# Interface swaps in a minibinder against a nickel-responsive regulator

The target was a nickel-responsive regulator from the TACK group.

Target sequence: MGLGLTIITFSVPQELERDLNDAVKRMGFISRSEAIRHALRLLASELRSLDRLTGKVLAVIAVVYGKNSEKTRVCKVQHEYGDVINAYFHAHIEGERCVEIMVVHGEADRVRGFISGLRASRDLEQMRVVVLDQGEK

Starting binder: SDDEFIKALDEVIKKNILDGPDADASMDEDGNLSLAIPEDVSEEVIEELKEYVIGALKALKNQ

Here is the predicted structure of the unmutated complex.
């Protein structure tokens, strides 16, 4: 059943290729392909951790993102998931960047969608998520 | 939509980690990265996926 799959190929910037070679040596991977699969496994582990959230979730989420336009993906995701954002702190910092710290409270699938949407945003530079409580009735 | 991207990302990660015949992520001698993706993913989502994967690779620099 290979009809639902295709292979894409694209070049990696030379600077990143050099960084990968350094990581292979430093971390003891057999090849660059193995290092890449390791990075994907780390990403998958983060997604599985989100999948384990249950019930009502209380979390603090801190993000740093670039403010290039009103139509940033971070802002769009925040709008879509406004129902789970109970409070927030917003600050402008150097270099046309914003810091936001959000208190998030909602059903696990809504909170998970919010976090995943933020993580996928191109303008996101940093994110930290601290889960304070889950599974409560 | 954002739901389309999140679903595509989950499938990309799953397909390229699992031990399948054509699903492994790989890099050739010239620095070209190959990934398995769902066939019906739009070009816009493909570009977002590339950026996301490159970001994950950059994170290894700091490990």
């Amino acid at each position: 059943m290979g009809l639902g799959l295709t292979i894409i190929t694209f070049s990696v910037p030379q600077e990143l290729e050099r960084d990968l070679n350094d990581a292979v040596k430093r971390m003891g991977f057999i090849s660059r392909s193995e290092a890449i699969r390791h990075a994907l496994r780390l990403l998958a582990s983060e997604l599985r951790s989100l999948d384990r959230l249950t019930g009502k979730v209380l979390a603090v989420i801190a993000v740093v993102y670039g403010k290039n336009s009103e139509k940033t993906r971070v802002c769009k995701v925040q709008h879509e998931y406004g129902d789970v954002i109970n409070a927030y702190f917003h600050a402008h910092i150097e270099g046309e960047r914003c810091v936001e710290i959000m208190v998030v409270h909602g059903e696990a699938d809504r909170v998970r969608g919010f976090i995943s949407g933020l993580r996928a945003s191109r303008d996101l530079e940093q994110m930290r998520v601290v889960v304070l409580d889950q599974g409560e009735k | 939509s954002d739901d389309e991207f999140i679903k595509a990302l989950d499938e990309v990660i799953k397909k390229n980690i699992l031990d399948g015949p054509d699903a492994d992520a790989s890099m050739d001698e010239d620095g070209n990265l190959s990934l398995a993706i769902p066939e019906d993913v739009s070009e816009e989502v493909i570009e977002e996926l590339k950026e996301y994967v490159i970001g994950a690779l950059k994170a290894l620099k700091n490990q």

All structures and effects on binding were computational predictions, and none was measured.

## D30N and L33V

Swapping in D30N and L33V was predicted to improve binding. On the binder's second strand, V33 kept the backbone pairing with target F10 and the packing against F10 and I36, but left V12. Binder N30 stayed at the fringe of the interface. The smaller strand residue may have fitted better, although neither swap was isolated. This mutant became the incumbent.

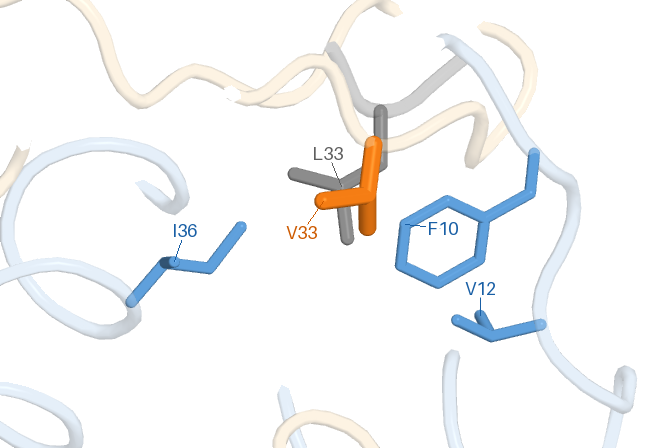
L33V beside target F10, V12 and I36, with the old side chain gray, the new one orange and target residues blue. Throughout, dashed lines are the polar contacts of just the one model drawn; the text follows the consensus of the predictions, so the two can differ.

## V33I

With V33I alone, predicted binding was reduced. Isoleucine reached target V12 while retaining valine's contacts, so added contact brought no benefit, perhaps because space beside the paired strands was tight. The incumbent kept V33.

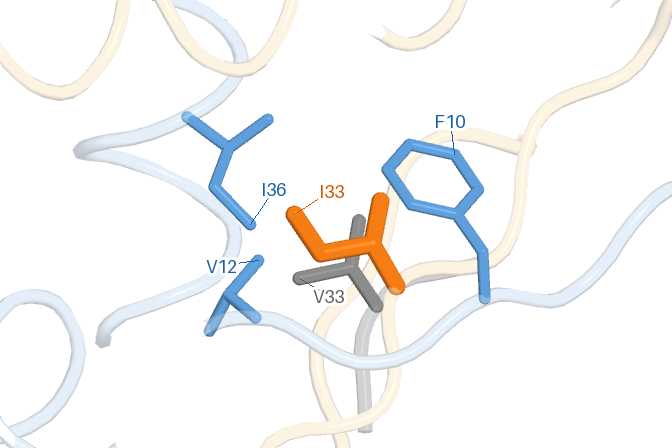
V33I with target F10, V12 and I36.

## N32I and K58L

The N32I, K58L mutant was predicted to bind more weakly and was dropped. Binder I32 added target S11 to its contact with T9, and L58 lay against target L16 as lysine had. Elsewhere, binder D19 lost its salt bridge to target R41 and binder S34 its hydrogen bond to T9, possibly outweighing the new packing.

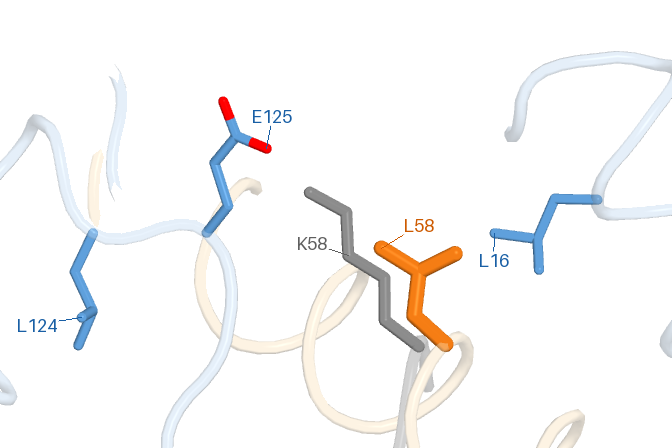
K58L near target L16, L124 and E125.

## N16Y, A25I, V33I and E48M

Together, N16Y, A25I, V33I and E48M were predicted to stabilize the complex. Each added packing: binder Y16 on target L5, I25 on target I36, R37 and L40, I33 on target V12, and M48 on target A120. Since V33I alone had been unfavorable, the benefit probably came from the other swaps or the combination. All four were carried forward.

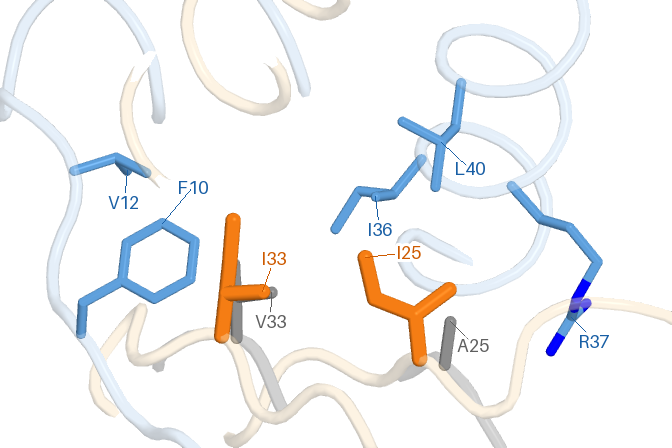
V33I and A25I among target F10, V12, I36, R37 and L40.

## A23G, N30D, G31I and E51Q

Predicted binding fell sharply with A23G, N30D, G31I and E51Q. Binder I31 gained backbone pairing with target V12, but G23 lost a backbone hydrogen bond to target R37, and neutral Q51 gave up the salt bridge to target R122. Those losses, or altered backbone flexibility from moving a glycine, may have dominated. The incumbent stood.

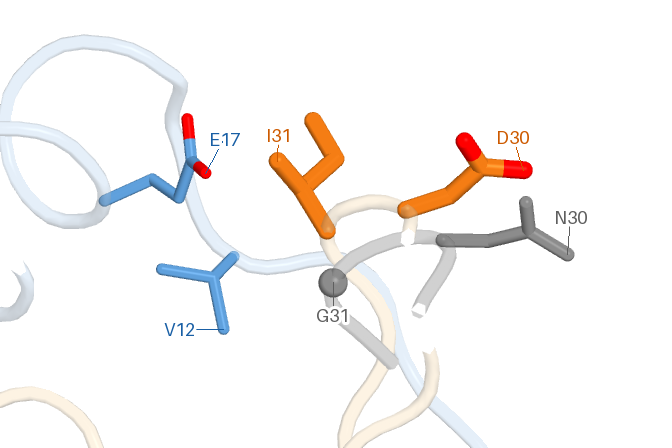
G31I and N30D near target V12 and E17.

## Y16E, I37V, Y52R and G55A

The swaps Y16E, I37V, Y52R and G55A were predicted to impair binding and were not kept. Binder E16 left target L5. Binder Y52 had spanned target L40, L43, R119 and A120, whereas arginine retained only L43. Contacts changed little at binder positions 37 and 55, pointing to lost aromatic packing as the likelier cause.

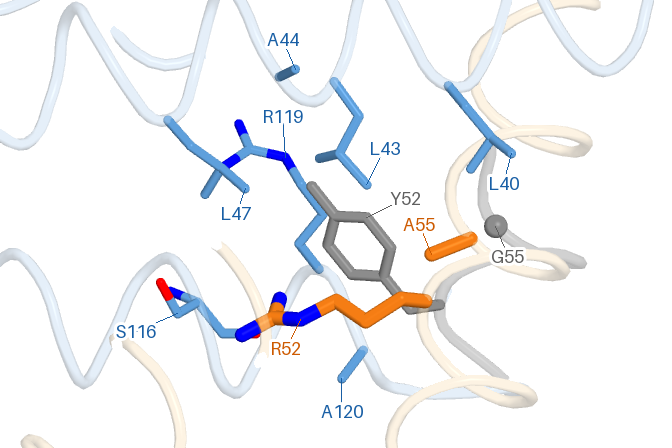
Y52R and G55A with target residues including L40, L43, R119 and A120.

## D2R and P38V

A mutant carrying D2R and P38V was predicted to bind far more weakly than the incumbent and was discarded. Binder D2 had formed a salt bridge with target R73; arginine found no lasting partner, and binder I6 also left target Y81. Binder position 38 remained peripheral, suggesting that the charge reversal unsettled the first helix.

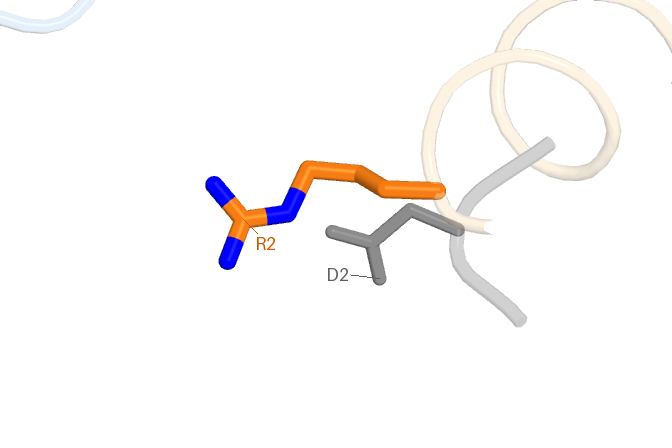
D2R with the old binder laid onto the new pose and no target residue close enough to draw.

## A59L

On its own, A59L was predicted to destabilize the complex. Alanine had only grazed target L43, while leucine rested against L42 and L43. However, binder D3 lost its salt bridge to target R110 and binder I6 its contact with target Y81, so the extra bulk may have shifted the binder. A59 was retained.

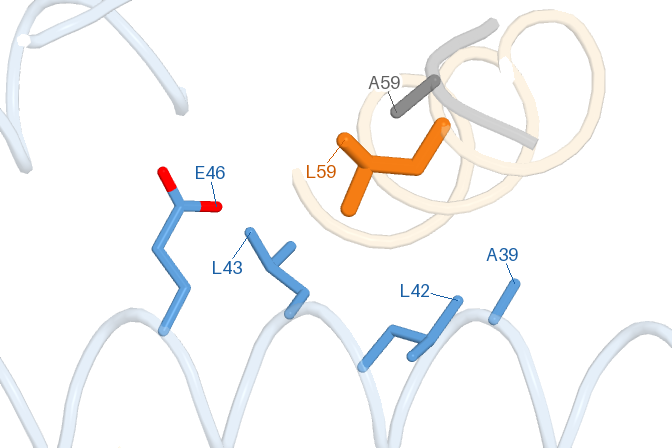
A59L beside target A39, L42, L43 and E46.

## D3Y, I33W, M48P and E51Y

Combining D3Y, I33W, M48P and E51Y reduced predicted binding, leaving the incumbent in place. Binder W33 extended to target L20, but the tyrosines removed salt bridges to target R110 and R122. Binder P48 largely withdrew from target A120 and may also have strained the second helix.

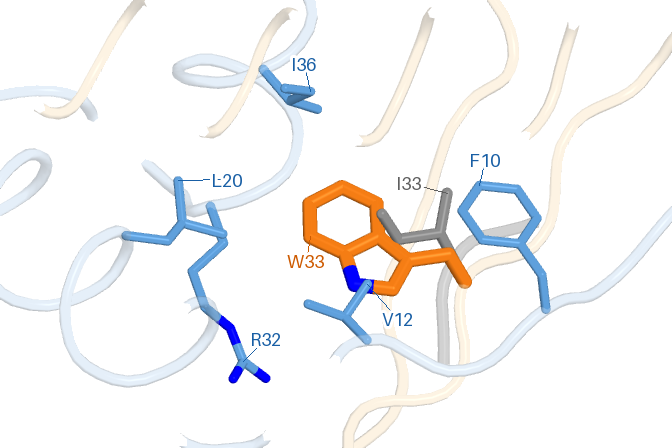
I33W among target F10, V12, L20, R32 and I36.

## E39L and M48Q

The pair E39L and M48Q was predicted to impair binding and was set aside. Binder L39 kept its backbone pairing with target G4 and added contact with T6, whereas Q48 only brushed target A120. Losing methionine's nonpolar packing was a plausible cause, but the swaps were not separated.

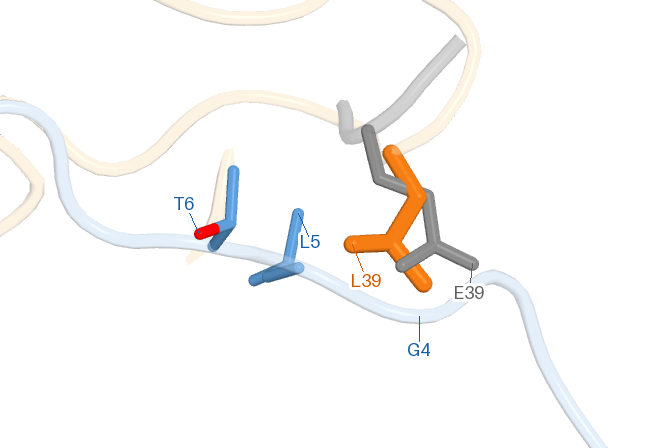
E39L alongside target G4, L5 and T6.

## D10N, I25A, A36E and E51K

With D10N, I25A, A36E and E51K, the binder was predicted to bind more weakly. Binder E36 gained contact with target L5, but N10 lost the hydrogen bond to target S116, A25 the packing on target I36, R37 and L40, and K51 the salt bridge to target R122. Any of these could have contributed, and the incumbent was unchanged.

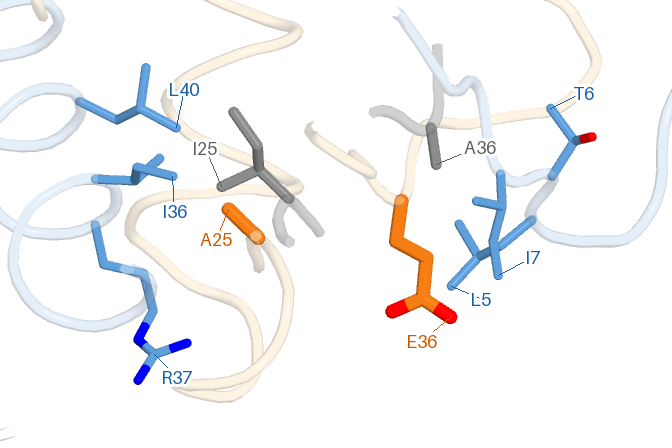
I25A and A36E with target L5, T6, I7, I36, R37 and L40.

## K14L and M48E

Predicted binding was reduced by K14L and M48E, and neither was adopted. Binder position 14 traded a salt bridge to target D51 for packing on target R48, while binder E48 lost hold of target A120. As with glutamine, a polar side chain seemed a poor partner for that alanine.

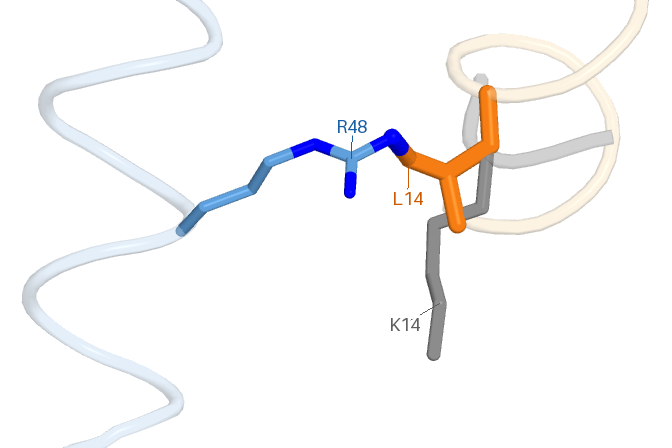
K14L near target R48, with the old binder laid onto the new pose.

## M27G and A36T

M27G with A36T was predicted to destabilize the complex greatly. Binder M27 had nestled among target L20, R32 and I36; glycine kept only the backbone hydrogen bond to target S33. Binder T36 gained contact with target L5, so the vacated methionine site was the more likely liability. The incumbent remained.

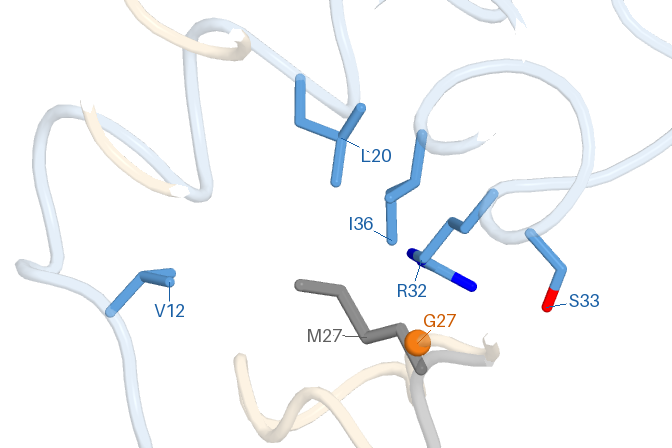
M27G among target V12, L20, R32, S33 and I36.

## A36V

The single mutant A36V was predicted to bind more tightly and became the incumbent. Valine packed against target L5, which alanine had scarcely reached, and binder D10 and K14 gained contact with target L47. A nonpolar, β-branched residue probably suited both the strand and the neighboring leucine. Glutamate and threonine had also reached L5, but accompanying swaps obscured their effects.

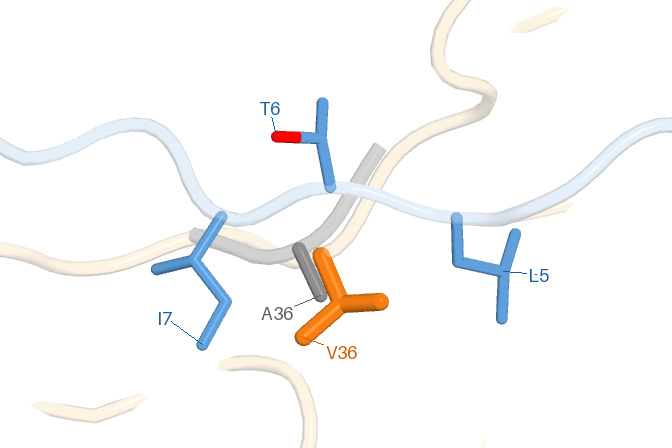
A36V beside target L5, T6 and I7.

## I6H, P21Y, K50Y and A56V

Introducing I6H, P21Y, K50Y and A56V was predicted to impair binding severely. Binder I6 had lain against target Y81, G113 and G117, whereas histidine met only S116. Binder Y50 and V56 kept their predecessors' partners, and Y21 made no stable contact. Lost close packing at position 6 may therefore have mattered most. The mutant was dropped.

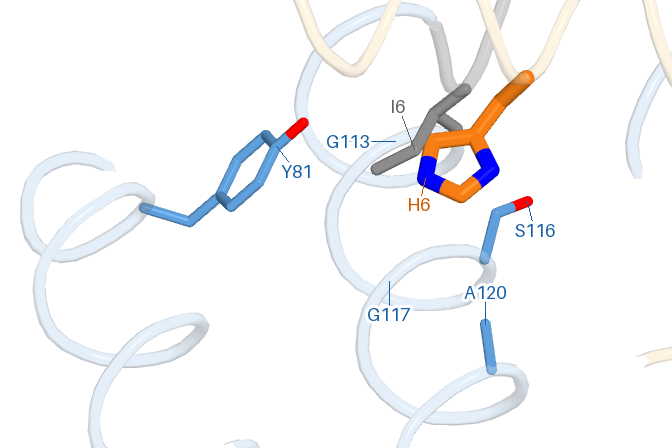
I6H near target Y81, G113, S116, G117 and A120.

## I37P

The swap I37P reduced predicted binding and was not kept. Proline still touched target I8, but the backbone hydrogen bonding to target T6 disappeared. Lacking an amide hydrogen, proline probably interrupted the pairing between binder and target strands.

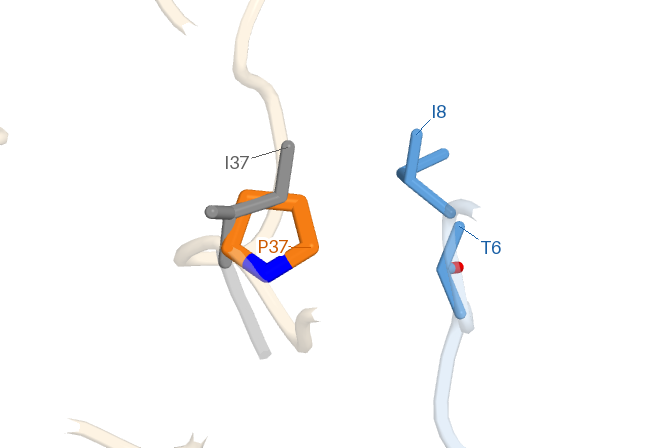
I37P with target T6 and I8.

## I25L, I33L, M48E and V53T

Much weaker binding was predicted for I25L, I33L, M48E and V53T. Binder L25 shifted from target L40 toward S33, L33 left target I36, and E48 only skimmed target A120. Binder T53 kept its contacts but placed a hydroxyl by target F10 and L40. Several small packing defects may have accumulated, and the incumbent stood.

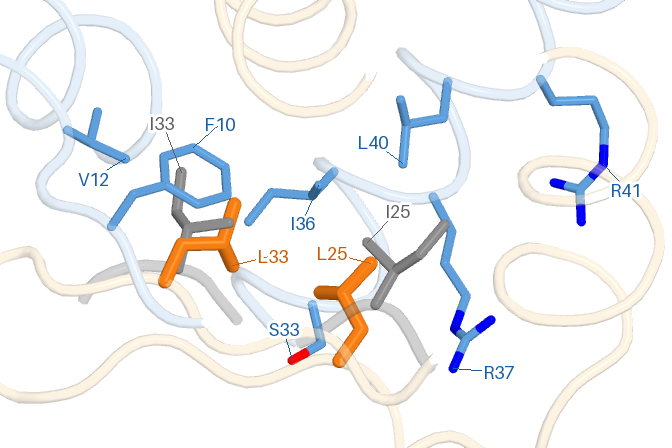
I33L and I25L with target residues including F10, V12, S33, I36, R37 and L40.

## P21I, V36E, K50L and E51K

The P21I, V36E, K50L and E51K mutant was predicted to bind far more weakly and was discarded. It could not be placed reliably on the target, so no new contacts explained the result. In the incumbent, binder V36 had packed against target L5 and binder E51 had paired with target R122, which lysine might repel.

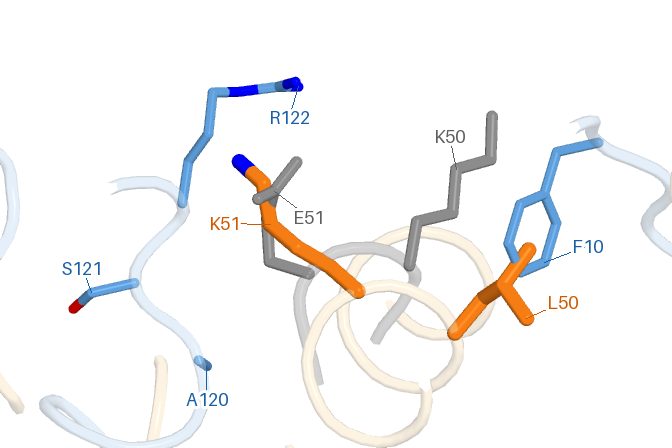
E51K and K50L near target F10, A120, S121 and R122, with the mutant laid onto the incumbent's pose.

## The resulting design

The best design carried N16Y, A25I, D30N, L33I, A36V and E48M. Its interface was modelled with confidence, and it was predicted to bind far more tightly than the starting binder.

Final binder: SDDEFIKALDEVIKKYILDGPDADISMDENGNISLVIPEDVSEEVIEMLKEYVIGALKALKNQ

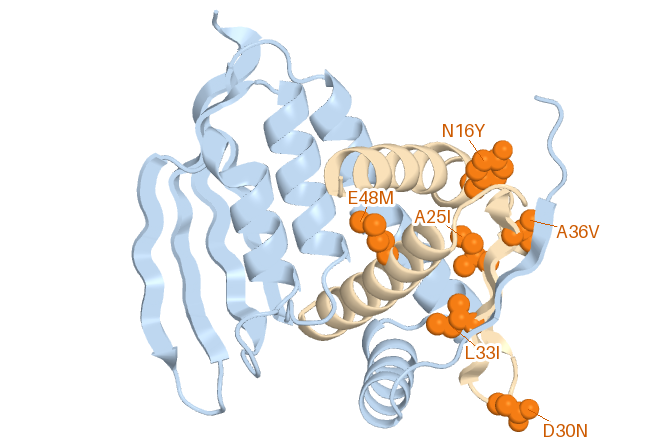
The final complex, with the target pale blue, the binder pale orange and side chains that differ from the start as orange spheres.

## What the predictions favored

The predictions favored a binder whose backbone at positions 33, 35, 37 and 39 paired with target F10, I8, T6 and G4. Nonpolar and aromatic side chains built on this: binder V36 and Y16 against target L5, I25 against target R37 and L40, M27 against target L20 and I36, I6 against target Y81, M48 against target A120, and Y52 against target L40 and L43. Complementary charges completed the interface, with acids at binder positions 2, 3 and 51 facing target R73, R110 and R122, and binder K14 facing target D51. Of these side-chain preferences, only V36 was isolated by a single swap.

The predictions disfavored proline at binder position 37, leucine at 59 and, in the one direct comparison, isoleucine over valine at 33. Combined mutants also argued against trimming binder positions 25 or 27, making 48 polar, or giving up salt bridges for extra packing.